# Nanobody variants against a bacterial stress responsive A/B barrel domain

Target, the stress responsive A/B barrel domain: MIKHVVAFRMDKKLSADEKTDAMNKMKSLLEALPPKIDELEAAEVGINFNPTDAAFDVVLTTTHLSKEALGTYAGHPEHLEVLAYIRSVISERIVVDYEVS

Starting nanobody, numbered sequentially along the chain: QVQLQESGGGLVQAGGSLRLSCAVSGISSKPEAVYWYRQAPGKQRELVAIIFSNGKTKYADSAKGRFTISRDNTKNTVYLQMDNLKPEDTAVYYCNAELKSKFYWGQGTQVTVSS

All structures and changes in binding described here were predicted, not measured.

## K102→Y

What K102→Y, in the nanobody's CDR3, did to predicted binding was weaken it. Neither this variant nor the starting design could be placed reliably on the target, so no contacts explained the result. The starting design remained the incumbent.

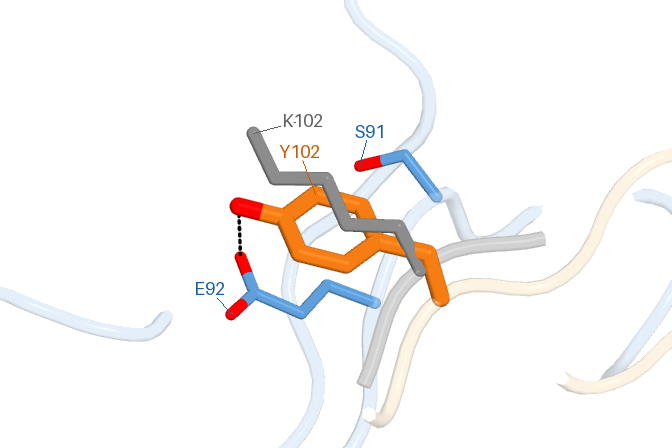
K102→Y near target S91 and E92, with the old side chain in gray, the new one in orange and target residues in blue. These views use one predicted model apiece and draw its polar contacts as dashes; the text counts only contacts that most of the models share.

## K58→Y

Taken on its own, K58→Y in CDR2 appeared to favor binding in the model. The nanobody now had a well-defined position, with the tyrosine lying against P77, L80 and E81 on a target helix and hydrogen bonding to E81. A broad ring probably suited the proline and leucine better than a flexible, charged lysine. This variant became the incumbent.

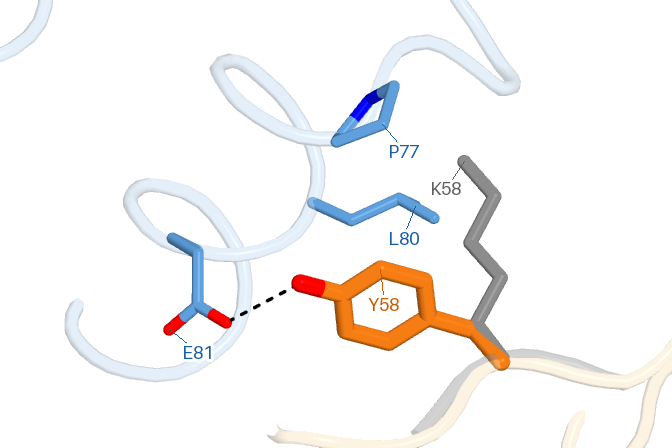
K58→Y with target P77, L80 and E81, the old binder superimposed on the new pose.

## A33→S

On the matter of A33→S in CDR1, predicted binding improved greatly. Alanine had only grazed target R87, whereas serine hydrogen bonded to it, and the backbone of nanobody N96 gained a bond to the same arginine. A small hydroxyl seemed to give R87 a polar partner without crowding it. The change was kept.

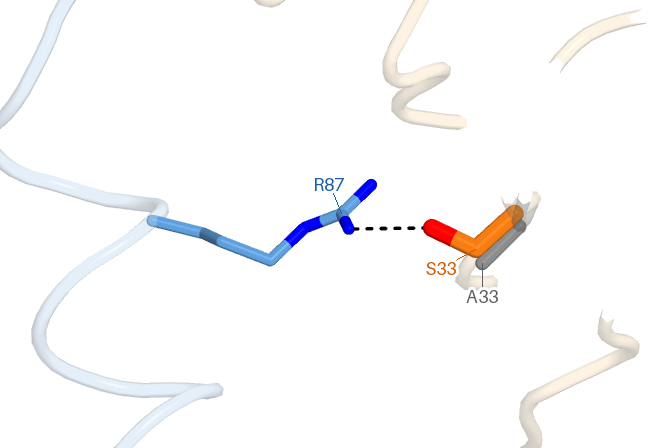
A33→S with target R87.

## Y35→T and F103→W

What Y35→T in CDR1 and F103→W in CDR3 together did to predicted binding was weaken it severely. Y35 had rested on target A84 and R87. F103 had covered target R87, I90, E92 and R93, and its backbone had bonded to that of S91. With both replaced, the model no longer settled on a binding position. Neither change could be blamed individually, and both were dropped.

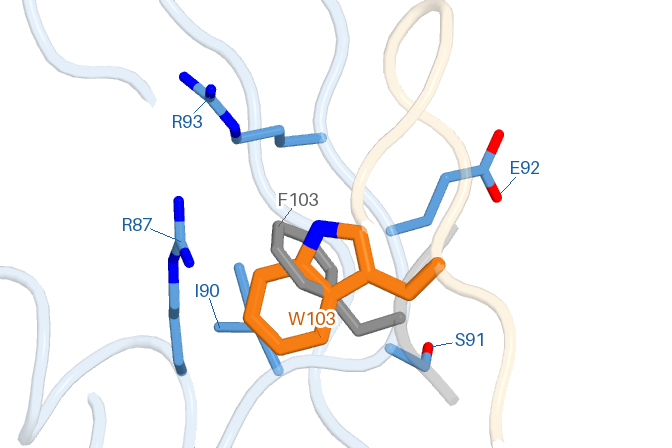
F103→W, one of the paired changes, with target R87, I90, S91, E92 and R93.

## S101→G

By itself, S101→G in CDR3 was predicted to favor binding. Glycine retained the backbone-to-backbone hydrogen bond with R93 on a target strand, but lost the serine side chain's bond to that backbone. The contacts did not explain the gain, though glycine may have let the loop bend more comfortably. This variant became the incumbent.

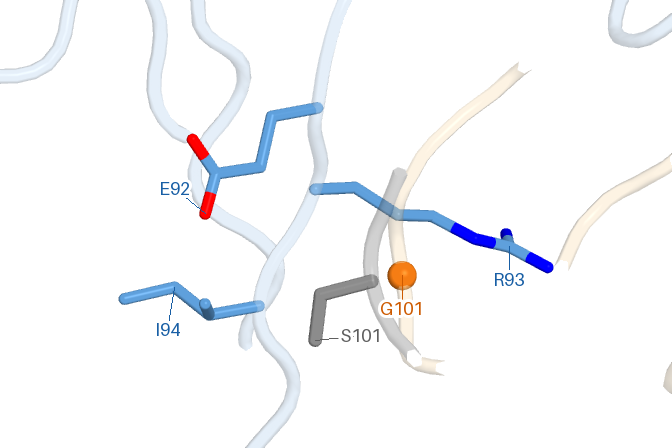
S101→G with target E92, R93 and I94.

## Y58→K

With the reversion Y58→K, predicted binding suffered badly. Lysine still reached target L80, but lost the contacts with P77 and E81, including the hydrogen bond. Despite its positive charge, it formed no salt bridge with E81, which suggested that covering this helix mattered more than matching its charge. Y58 stayed.

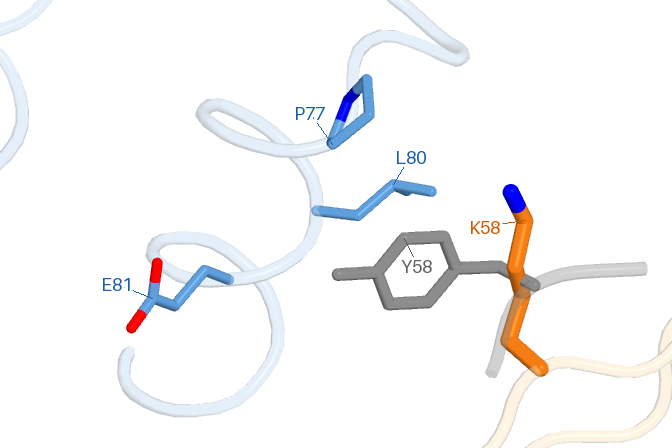
Y58→K with target P77, L80 and E81.

## F103→N

What F103→N did to modelled binding was weaken it. Asparagine kept the backbone bond to target S91, touched that residue, and hydrogen bonded to the backbones of R87 and I90. However, it gave up the ring's close contact with R87, I90, E92 and R93. The new polar bonds apparently did not repay the lost nonpolar surface, and the incumbent stood.

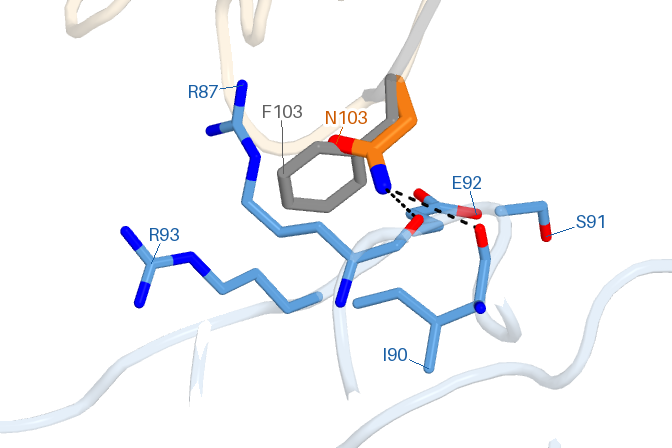
F103→N with target R87, I90, S91, E92 and R93.

## F52→Y and F103→Y

Taken together, F52→Y in CDR2 and F103→Y strongly disfavored binding in the model. Y103 retained the phenylalanine's contacts, added one with target S91 and hydrogen bonded to R93, while nanobody S33 and N96 gained contacts with R87.

Across the interface, however, Y52 only brushed target L80, where F52 had sat snugly. Nanobody I50 also lost L80, and Y58 lost P77 and its bond to E81. The loosened hold on the helix may have outweighed the gains, but the pair could not show which change was responsible. Neither was kept.

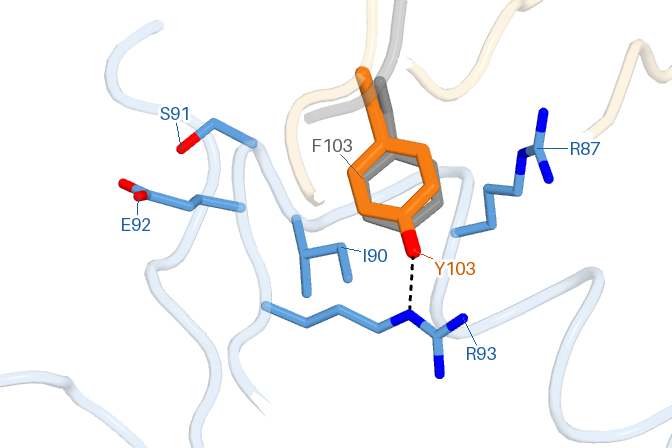
F103→Y, one of the paired changes, with target R87, I90, S91, E92 and R93.

## S33→T

As for S33→T, predicted binding suffered. Threonine bonded to target R87 through its backbone, and the side-chain bond made by serine was gone. The extra methyl group may have kept the hydroxyl from turning toward the arginine. S33 stayed.

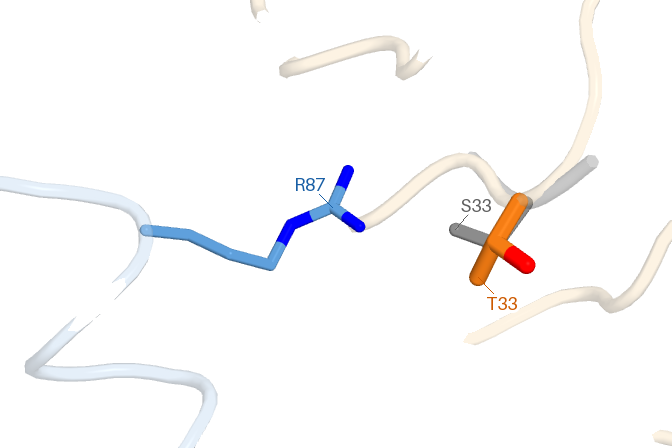
S33→T with target R87.

## F103→L

F103→L left predicted binding about as it was. Leucine no longer reached target E92 or R93, but nestled against R87, I90 and S91 and preserved the backbone bond to S91. An aromatic ring therefore seemed unnecessary, provided a nonpolar side chain covered this patch. The incumbent was unchanged.

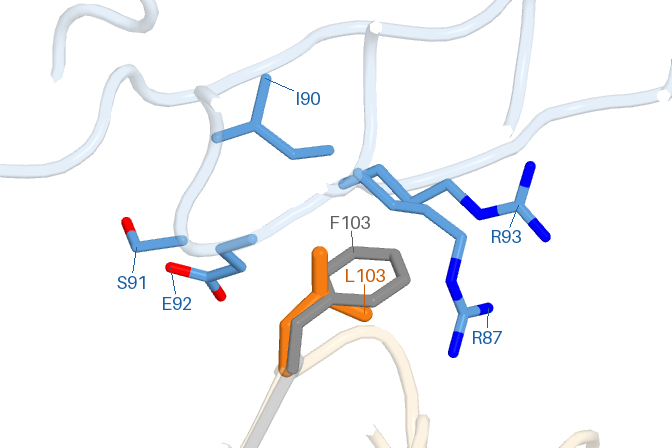
F103→L with target R87, I90, S91, E92 and R93.

## Y58→K and F103→V

In combination, Y58→K and F103→V appeared to disfavor binding in the model. Valine made the same contacts as leucine had, while K58 again touched only target L80. Nanobody Y37 lost target A84, and I50 and F52 lost L80, although S33 and N96 gained contacts with R87, and E98 with R93.

The decline was consistent with the earlier result for lysine alone, though smaller, and valine was not tested separately. Both changes were dropped.

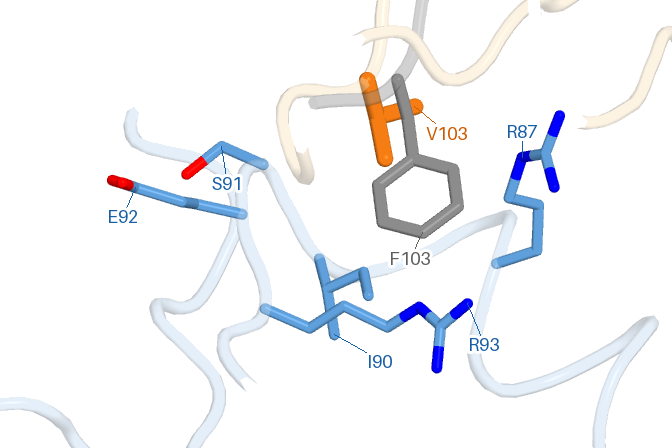
F103→V, one of the paired changes, with target R87, I90, S91, E92 and R93.

## F52→Y

With F52→Y alone, predicted binding suffered. The ring again made only glancing contact with target L80, and nanobody Y58 no longer lay closely against P77 and E81. The added hydroxyl probably fitted poorly here and disturbed the neighboring CDR2 contacts. The decline was milder than when F103→Y accompanied it. F52 stayed.

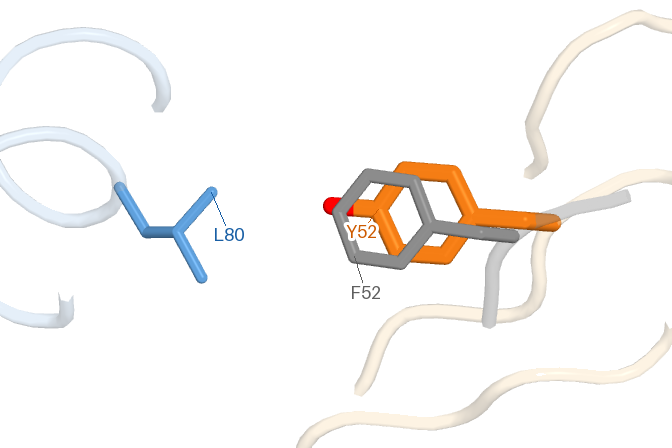
F52→Y with target L80.

## Y58→F and N96→G

What Y58→F and the CDR3 change N96→G jointly did to predicted binding was leave it roughly as it was. F58 still covered target P77, L80 and E81, but lacked the hydrogen bond to E81. G96 made no lasting contact, whereas asparagine had bonded to target R87 through both side chain and backbone.

Nanobody S33 also lost its bond to R87, Y35 lost A84, and I50 lost L80. Framework Y37 now touched and hydrogen bonded to R87, which may have compensated. The separate effects of the two changes remained unknown, and the incumbent stood.

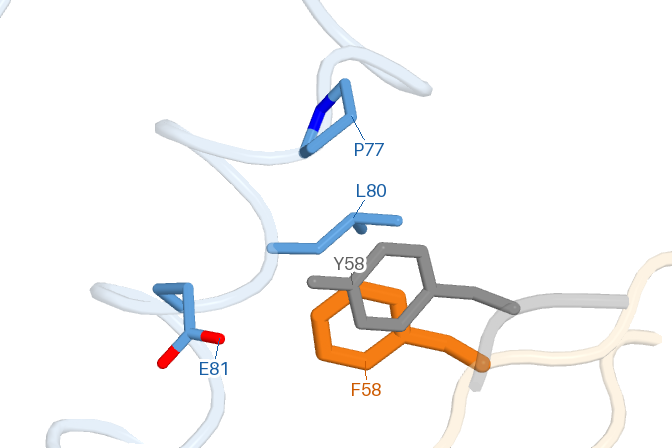
Y58→F, one of the paired changes, with target P77, L80 and E81.

## Y35→L and F103→I

As a pair, Y35→L and F103→I were predicted to favor binding. L35 kept the contact with target R87 but gave up A84. I103 sat against target R87, I90 and S91 with the backbone bond intact, no longer reaching E92 or R93.

Nanobody Y37 gained a contact with target S88, and E98 with R93, while I50 lost L80 and N96 lost its backbone bond to R87. Two smaller nonpolar side chains may have let the surfaces settle together differently, but neither could be credited alone. This variant became the incumbent.

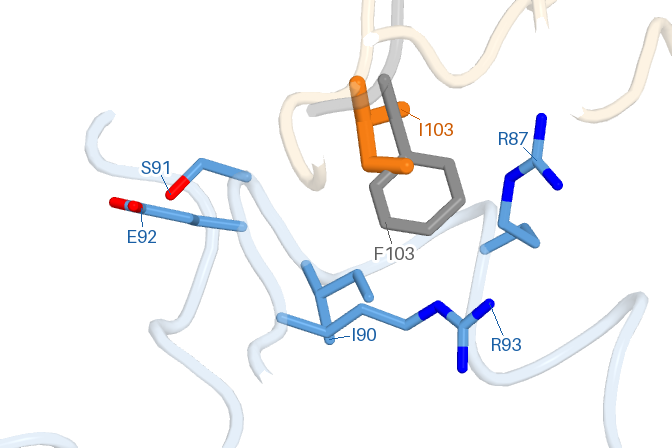
F103→I, one of the paired changes, with target R87, I90, S91, E92 and R93.

## N96→W

On the matter of N96→W, predicted binding suffered badly. Asparagine had hydrogen bonded to target R87, whereas tryptophan pressed against the arginine and bonded to its backbone. Since glycine had been tolerated here alongside Y58→F, excess bulk seemed a likelier cause than the loss of asparagine's bond. N96 stayed.

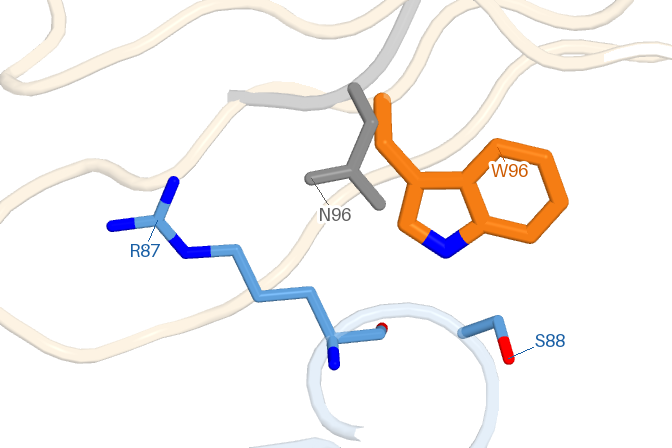
N96→W with target R87 and S88.

## I103→Y

What I103→Y did to predicted binding was weaken it. Tyrosine kept the isoleucine's contacts, extended to target E92 and R93, and hydrogen bonded to R93. Nanobody I50 regained target L80, but Y37 lost S88 and E98 lost its close fit against R93. The longer, more polar side chain may have gained its contacts at the expense of others. I103 stayed.

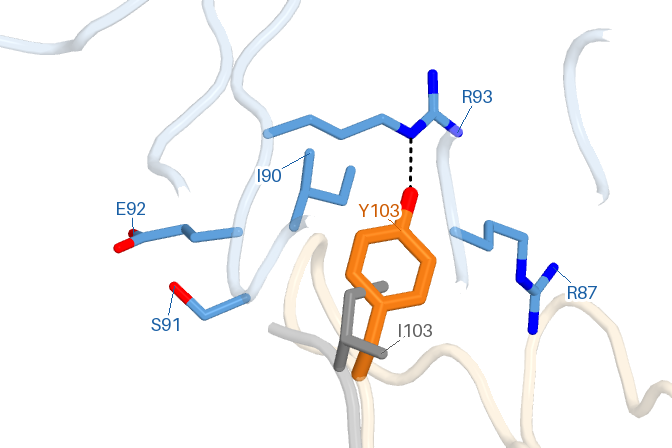
I103→Y with target R87, I90, S91, E92 and R93.

## The resulting design and the target's preferences

The best design carried A33→S, Y35→L, K58→Y, S101→G and F103→I. It had a well-defined modelled interface and was predicted to bind far better than the starting nanobody.

Its sequence: QVQLQESGGGLVQAGGSLRLSCAVSGISSKPESVLWYRQAPGKQRELVAIIFSNGKTYYADSAKGRFTISRDNTKNTVYLQMDNLKPEDTAVYYCNAELKGKIYWGQGTQVTVSS

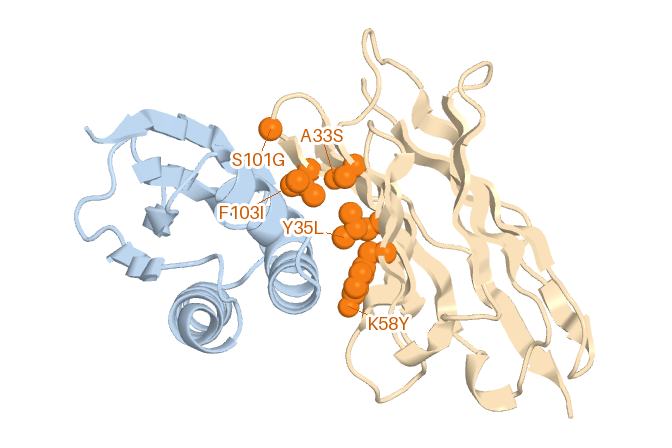
The whole final complex, with the target in pale blue, the nanobody in pale orange and side chains that differ from the start as orange spheres.

At target P77, L80 and E81, the predictions favored aromatic cover from CDR2: tyrosine at nanobody position 58 and phenylalanine at 52. Framework Y37, L47 and W105, which were never varied, covered target A84 and S88.

Target R87 was the hub, and the predictions favored surrounding it with compact side chains. Nanobody S33 and N96 supplied hydrogen bonds, L35 supplied nonpolar contact, and E98 formed salt bridges with both R87 and R93.

Along the target strand, they favored backbone bonds from nanobody G101 to R93 and from position 103 to S91. Position 103 did best with a nonpolar side chain against R87 and I90, either phenylalanine, leucine or, alongside L35, isoleucine.

The predictions argued against lysine at 58, tyrosine at 52, threonine at 33, tryptophan at 96, asparagine or tyrosine at 103, and T35 paired with W103. Tyrosine at 102 was also disfavored, though only in a design with no reliable position. Extra hydrogen bonds did not by themselves improve predicted binding when close-fitting contacts were lost.